# A nanobody against a response regulator receiver domain

How does a binder grip a surface that mixes charge with grease? On this Rhizobium protein, a helix displays a glutamate and an arginine among small hydrophobic side chains, beside a loop bearing glutamine and phenylalanine. A partner must cover the nonpolar patches without stranding polar groups away from water.

Target: MSEVAKLDGKKILIVEDEFFLAVDTAQSLEDAGAHVLGPCGNKDEALRILAEHSPSAALLDINLGDGSDFTVAEALAVRGIPFVFMTGYDLELIPPQFAGVARLQKPMRLRQIVDALETII

Starting nanobody: QVQLQESGGGLVQAGGSLRLSCAASGRTISDYATGWFRQAPGKEREFVAAISWLEGVTYDADSVKGRFAISRDNAKNTVYLQMNSLKPEDTAVYYCAATAKLVRLTRPEEYDYWGQGTQVTVSS

In silico complex, binder last:
Amino acid sequence: MSEVAKLDGKKILIVEDEFFLAVDTAQSLEDAGAHVLGPCGNKDEALRILAEHSPSAALLDINLGDGSDFTVAEALAVRGIPFVFMTGYDLELIPPQFAGVARLQKPMRLRQIVDALETII
Amino acid sequence: QVQLQESGGGLVQAGGSLRLSCAASGRTISDYATGWFRQAPGKEREFVAAISWLEGVTYDADSVKGRFAISRDNAKNTVYLQMNSLKPEDTAVYYCAATAKLVRLTRPEEYDYWGQGTQVTVSS
Repeated sequence: MSEVAKLDGKKILIVEDEFFLAVDTAQSLEDAGAHVLGPCGNKDEALRILAEHSPSAALLDINLGDGSDFTVAEALAVRGIPFVFMTGYDLELIPPQFAGVARLQKPMRLRQIVDALETII
Repeated sequence: QVQLQESGGGLVQAGGSLRLSCAASGRTISDYATGWFRQAPGKEREFVAAISWLEGVTYDADSVKGRFAISRDNAKNTVYLQMNSLKPEDTAVYYCAATAKLVRLTRPEEYDYWGQGTQVTVSS
């Protein structure tokens, strides 16, 4: 079965503040059949999208803007929406509450993203 | 070990209000995400509302949105469910539950600790 079939019809929220990466990731997932919510680059936009939509899953940059603020992750958790952290090259601090959340280290390949999302959906 | 005890249930007329309490002991409640669930006779346990760990982010099920509000008082080590505009369909045993894990918090099977439940009965 092709990679495209795994996410067809799924709504994926992307929260990433680096513009080029956000757009490229969104385009790649849309080419793979997903419907992308956002992409959005900040907490307030992500929370507005969650108030109006129910994603199947989310990709969430672990270092969104000012660091140490996990409000979007907690919002996803209380809504029952699974998610994957996108991490940089260095090890980032993750609160123990999120230790079981899958992480994808940037730069990511489409196959890695699709496999991670399909596993958690 | 956290231990949870619900209180505040009872009989109330439709349109009325109740406030349920979930008192925690043994551990600090804000180290846990807390959820309220309810179970009517012959039905599966249903998600009502959740409040997250540190940030205290809340989420309510669609069936109670705008009518119920979950909150937490860390000084009293207690989570509350304010229930307004009650309907006969809200009649159920209400349970609070807690988990220290990041999981899908609308699913009752993801919670490690449960209270014994408190009955809410809404009459016409």

Numbering is sequential along each chain, not by antibody convention. All structures and effects described here are predictions, untested at the bench. Each mutant is made from the best design so far, the reference, and compared with it.

Initially, the nanobody's CDR2 lies along the target helix around Glu74 and Val78, while CDR3 spans Ala77, Gln97 and Ile120. Changes are always in the binder, and the residues they touch belong to the target.

## The Glu74 helix and the Gln97 loop

Ser52Asp with Leu102Gln sends computed binding far down, leaving no reliable pose. In the reference, Ser52 hydrogen-bonds to Glu74, and Leu102 rests against the target's Ala77, Phe83, Phe98 and Val101. Aspartate would face a like charge and glutamine a greasy patch, so either could be responsible.

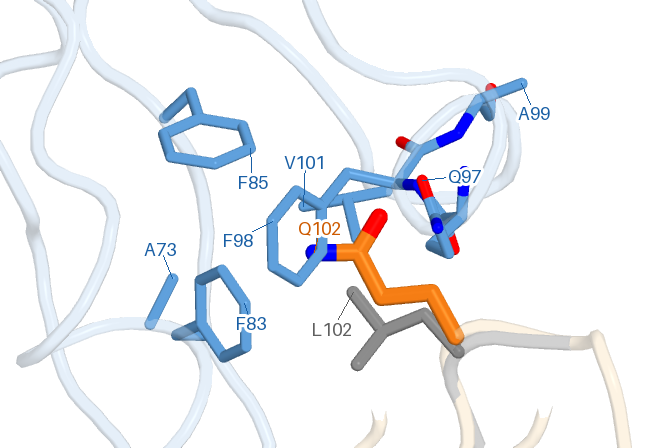
Leu102Gln is overlaid on the reference pose near Phe83 and Phe98, with the old side chain gray, the new one orange and target residues blue. The close-ups each come from a single predicted structure, whose polar contacts are dashed; the description keeps to bonds found in a majority of the models.

Lys101Glu with Leu102Phe gives a better predicted binder, which becomes the reference. Binder position 101 only grazes Gln97 with either charge. Phe102 keeps leucine's contacts, including a backbone hydrogen bond with Gln97, and adds Ala73, while the binder's Leu54 gains Pro95. Fuller packing may help, but neither change is isolated.

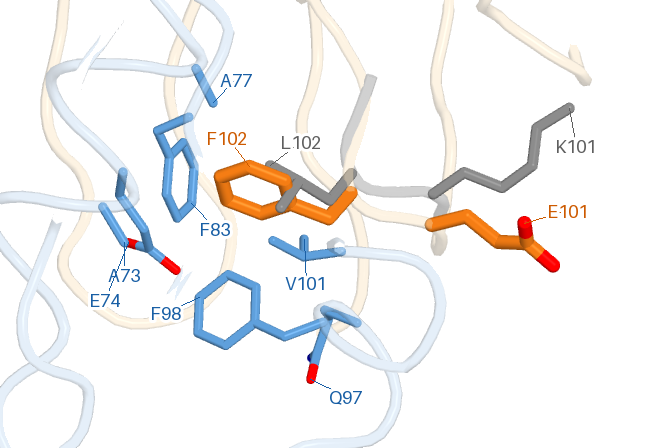
Leu102Phe and Lys101Glu are shown with the target's Ala73, Gln97 and Phe98.

With Leu54Met, computed binding falls sharply and the placement becomes uncertain. Leu54 lies against Phe70, Glu74 and Pro95, and its backbone hydrogen-bonds to Glu74. Methionine is also hydrophobic, so leucine's branched, less flexible shape may be what counts.

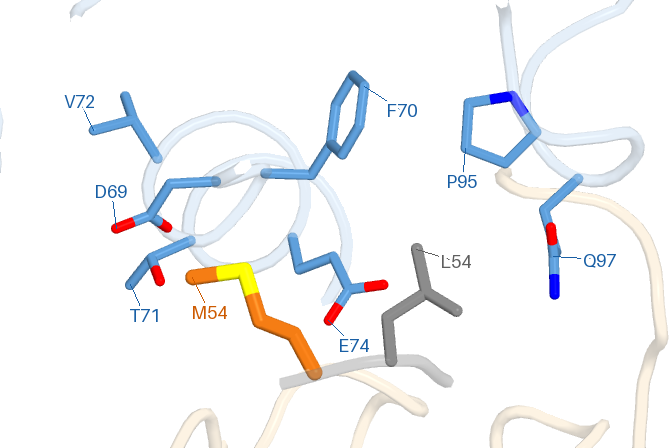
Leu54Met is overlaid on the reference pose beside Phe70, Glu74 and Pro95.

Ser52Arg with Phe102Leu makes a far poorer predicted binder, without a dependable pose. The starting design accommodates Leu102, so suspicion falls on arginine. Its charge complements Glu74, but it may be too long for the space where serine makes its hydrogen bond.

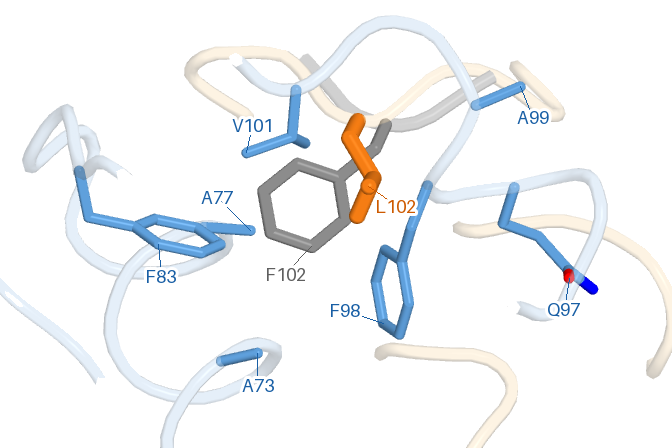
Phe102Leu is overlaid on the reference pose near Ala77, Phe83 and Phe98.

## Along the helix to Arg79 and Pro82

Computed binding drops steeply for Ser52Asn with Arg104Asn, and no clear pose emerges. Arg104 lies over Gly80 and Pro82 and hydrogen-bonds to the backbone of Ile120, a reach asparagine probably lacks. Ser52's bond to Glu74 is also at stake, so the cause is ambiguous.

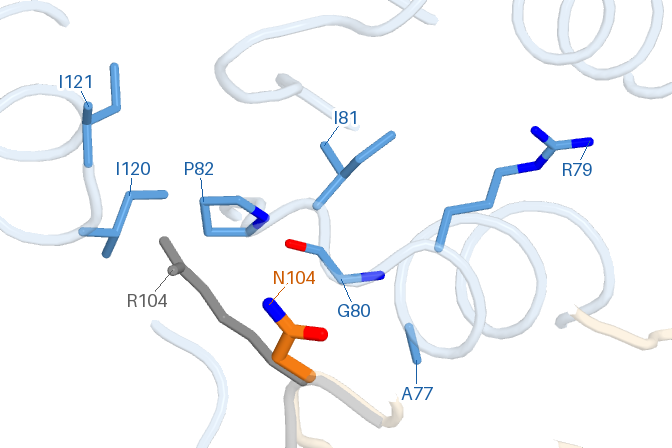
Arg104Asn is overlaid on the reference pose near Gly80, Pro82 and Ile120.

Val57Tyr is a much poorer predicted binder and cannot be placed reliably. Val57 nestles against Thr71, Glu74 and Ala75 on the helix face. A compact side chain suits such a close approach, whereas an aromatic ring could hold the proteins apart.

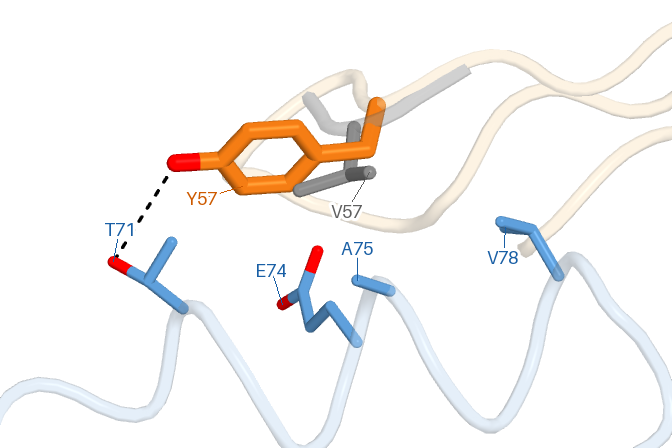
Val57Tyr is shown with Thr71, Glu74 and Ala75.

Ala50Leu lowers computed binding greatly. Leucine touches Val78 just as alanine does, but other binder residues lose their hold: Leu54 on Pro95, Arg104 on Pro82, and Phe102 its backbone bond with Gln97. The extra bulk seems to act as a wedge, loosening contacts elsewhere.

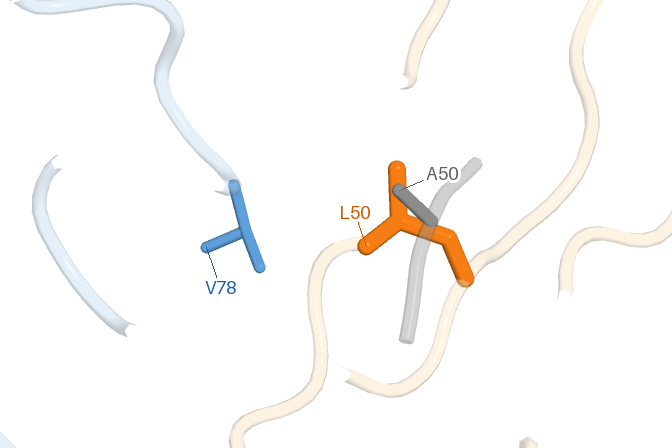
Ala50Leu is shown beside Val78.

For Tyr59Asp, computed binding goes far down and the pose is unresolved. Tyr59 covers Val78 and Arg79. Aspartate could in principle pair with the arginine, but that apparently cannot replace the broad surface of a ring.

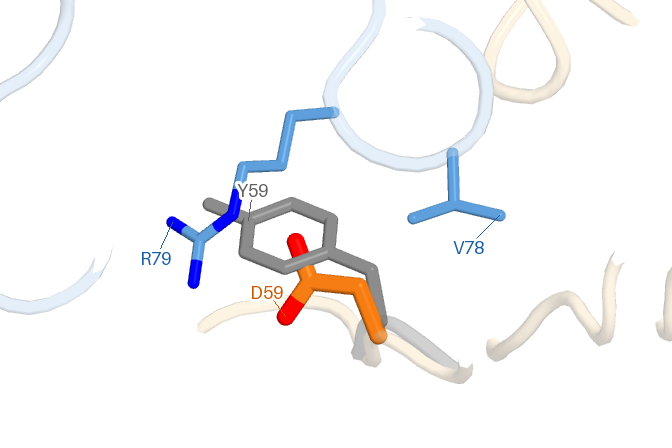
Tyr59Asp is shown with Val78 and Arg79.

Ser52Arg with Thr106Asp yields a far poorer predicted binder, again with no settled pose. Ser52 engages Glu74 in the reference, and Thr106 leans on Arg79 and Gly80. Both changes offer complementary charges, yet charge matching evidently is not enough. Since Arg52 also appears in an earlier poor mutant, Asp106 cannot be judged separately.

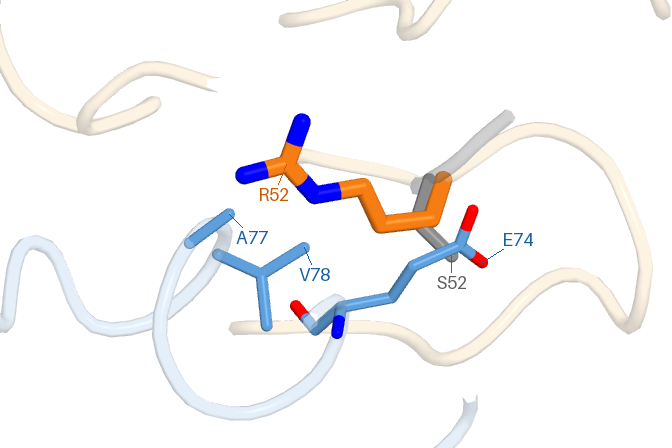
Ser52Arg is overlaid on the reference pose near Glu74, Ala77 and Val78.

Combining Val57Asp and Arg104His brings computed binding down heavily, with no trustworthy placement. Aspartate would put a negative charge where valine touches Glu74, and histidine may fall short of arginine's bond to the Ile120 backbone. Either explanation is plausible.

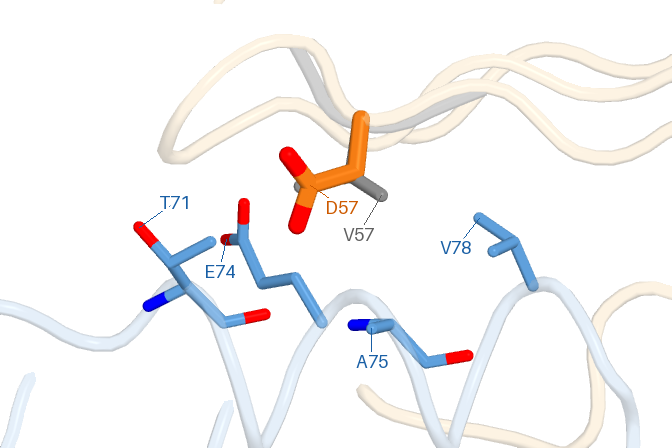
Val57Asp is overlaid on the reference pose near Thr71, Glu74 and Ala75.

## Where CDR2 meets CDR3

Trp53Ala raises computed binding and is carried into the reference. Tryptophan lies against Glu74, Ala77 and Gln97, whereas alanine hydrogen-bonds to Glu74 through its backbone. The binder's Leu54 gains Gln97, although Phe102 leaves the target's Phe83 and Val101. Removing the ring may let CDR2 seat more favorably, even at the cost of some packing.

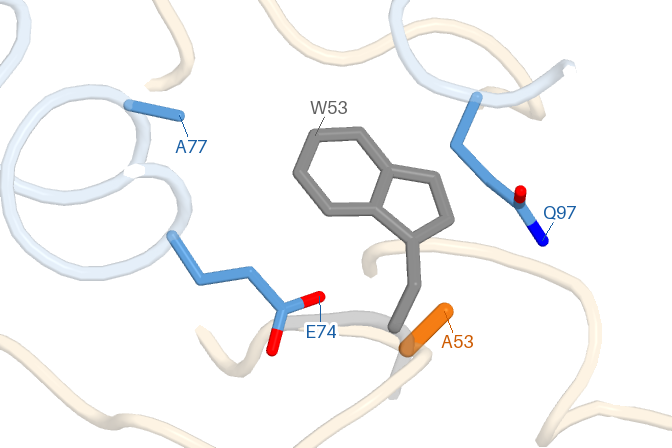
Trp53Ala is shown with Glu74, Ala77 and Gln97.

Ala53Ser with Glu101Leu leaves computed binding essentially unchanged, so the reference stands. Serine retains the backbone bond to Glu74. Leu101 settles against Gln97, which glutamate only brushes, but the added contact brings no net benefit in this pair.

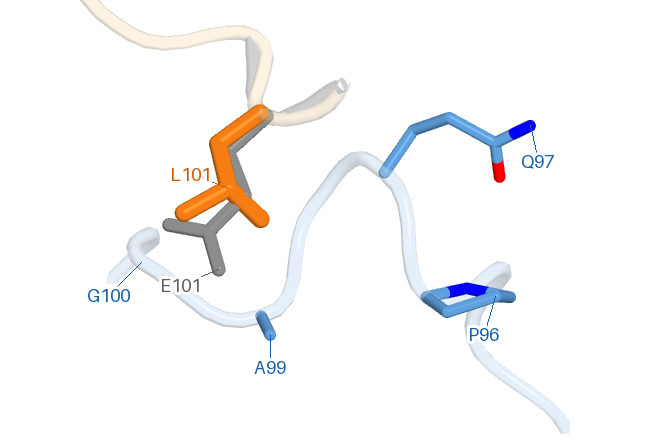
Glu101Leu is shown near the target's Pro96, Gln97 and Gly100.

Ile51Tyr makes a much poorer predicted binder, of uncertain orientation. Ile51 has only a glancing contact with Val78, so the interface does not explain the loss. This position usually points into the nanobody's core, where tyrosine might distort CDR2.

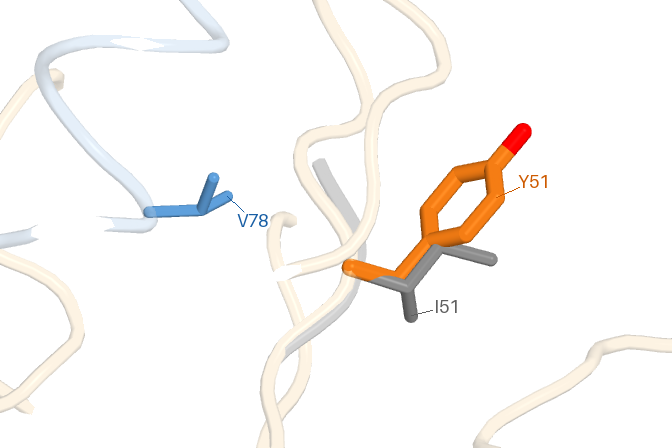
Ile51Tyr is overlaid on the reference pose near Val78.

With Phe102Ser, computed binding goes up, and the mutant becomes the reference. Serine keeps the backbone bond with Gln97 and the contact with Phe98, but gives up packing against Ala77 and Gln97. The binder's Arg104 also leaves Gly80. These losses do not explain the gain, though they suggest that a large hydrophobe is dispensable here once Ala53 is present.

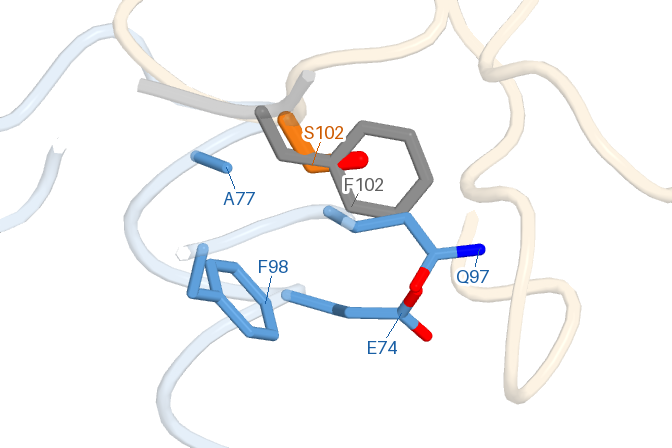
Phe102Ser is shown with Ala77, Gln97 and Phe98.

Ser52Asn alone cuts computed binding drastically, and no convincing pose remains. Asparagine can donate hydrogen bonds too, so the likely problem is size or geometry against Glu74. This change could by itself account for the earlier result with Arg104Asn.

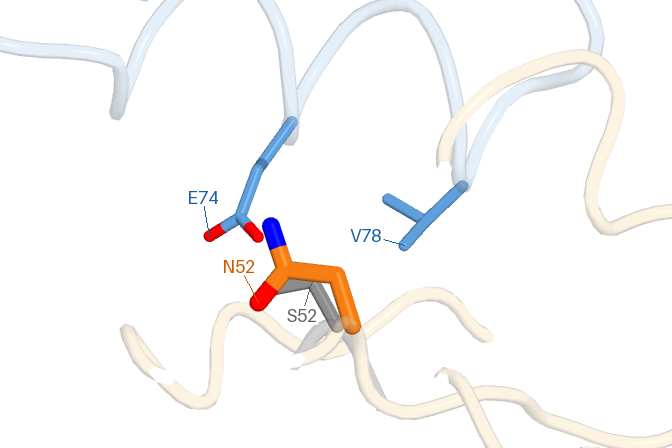
Ser52Asn is overlaid on the reference pose near Glu74 and Val78.

Ala53Ser with Ser102Leu is about as good a predicted binder as the reference, which is retained. Leu102 keeps the backbone bond and adds packing on Glu74 and Gln97, while Ser53 loses its bond to Glu74. The binder's Leu54 trades Phe70 for Phe98, and its Glu55 comes close to the like charge of Glu74. Gains and losses may cancel.

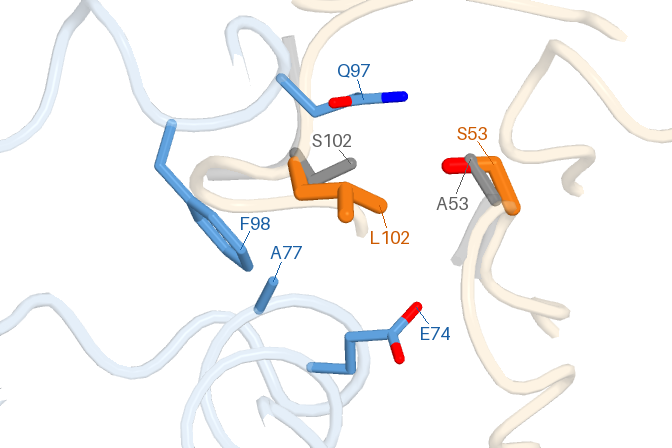
Ser102Leu and Ala53Ser are shown with Glu74, Gln97 and Phe98.

## The interface as a whole

The best design carries Trp53Ala, Lys101Glu and Leu102Ser, the last by way of phenylalanine. It is a far better predicted binder than the start, with a confidently modelled interface.

Final nanobody: QVQLQESGGGLVQAGGSLRLSCAASGRTISDYATGWFRQAPGKEREFVAAISALEGVTYDADSVKGRFAISRDNAKNTVYLQMNSLKPEDTAVYYCAATAESVRLTRPEEYDYWGQGTQVTVSS

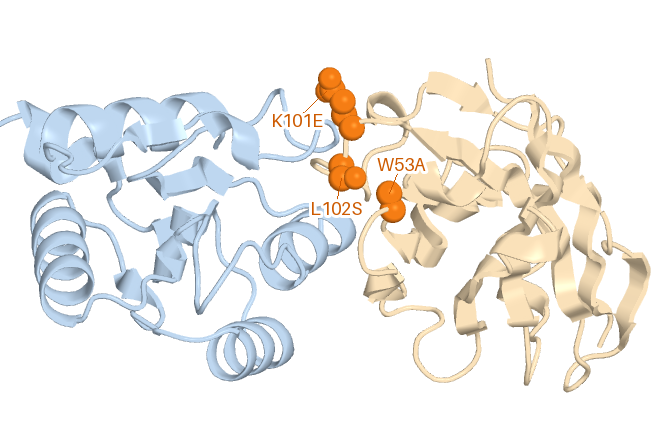
The final complex shows the target in pale blue, the binder in pale orange and the side chains that differ from the start as orange spheres.

The predictions favor a close fit of CDR2 around the target's Glu74, which hydrogen-bonds to the Ser52 side chain and the backbone of binder residues 53 to 55. They favor alanine at 50, serine at 52 and a small residue at 53. Nonpolar packing comes from Leu54 against Phe70 and Pro95, compact Val57 against the helix, and aromatic Tyr59 over Val78 and Arg79.

In CDR3, the modelled grip rests largely on backbone bonds, from position 102 to Gln97 and from Leu105 to Ala77. With a small residue at 53, position 102 accepts serine or leucine, and binder position 101 appears permissive. Arg104 and Thr106 are reasonable to keep, though neither is changed alone.

The predictions argue against added bulk at 50, 51, 52 or 57, methionine at 54, and trading a close-fitting side chain for a charge merely because an opposite charge lies nearby.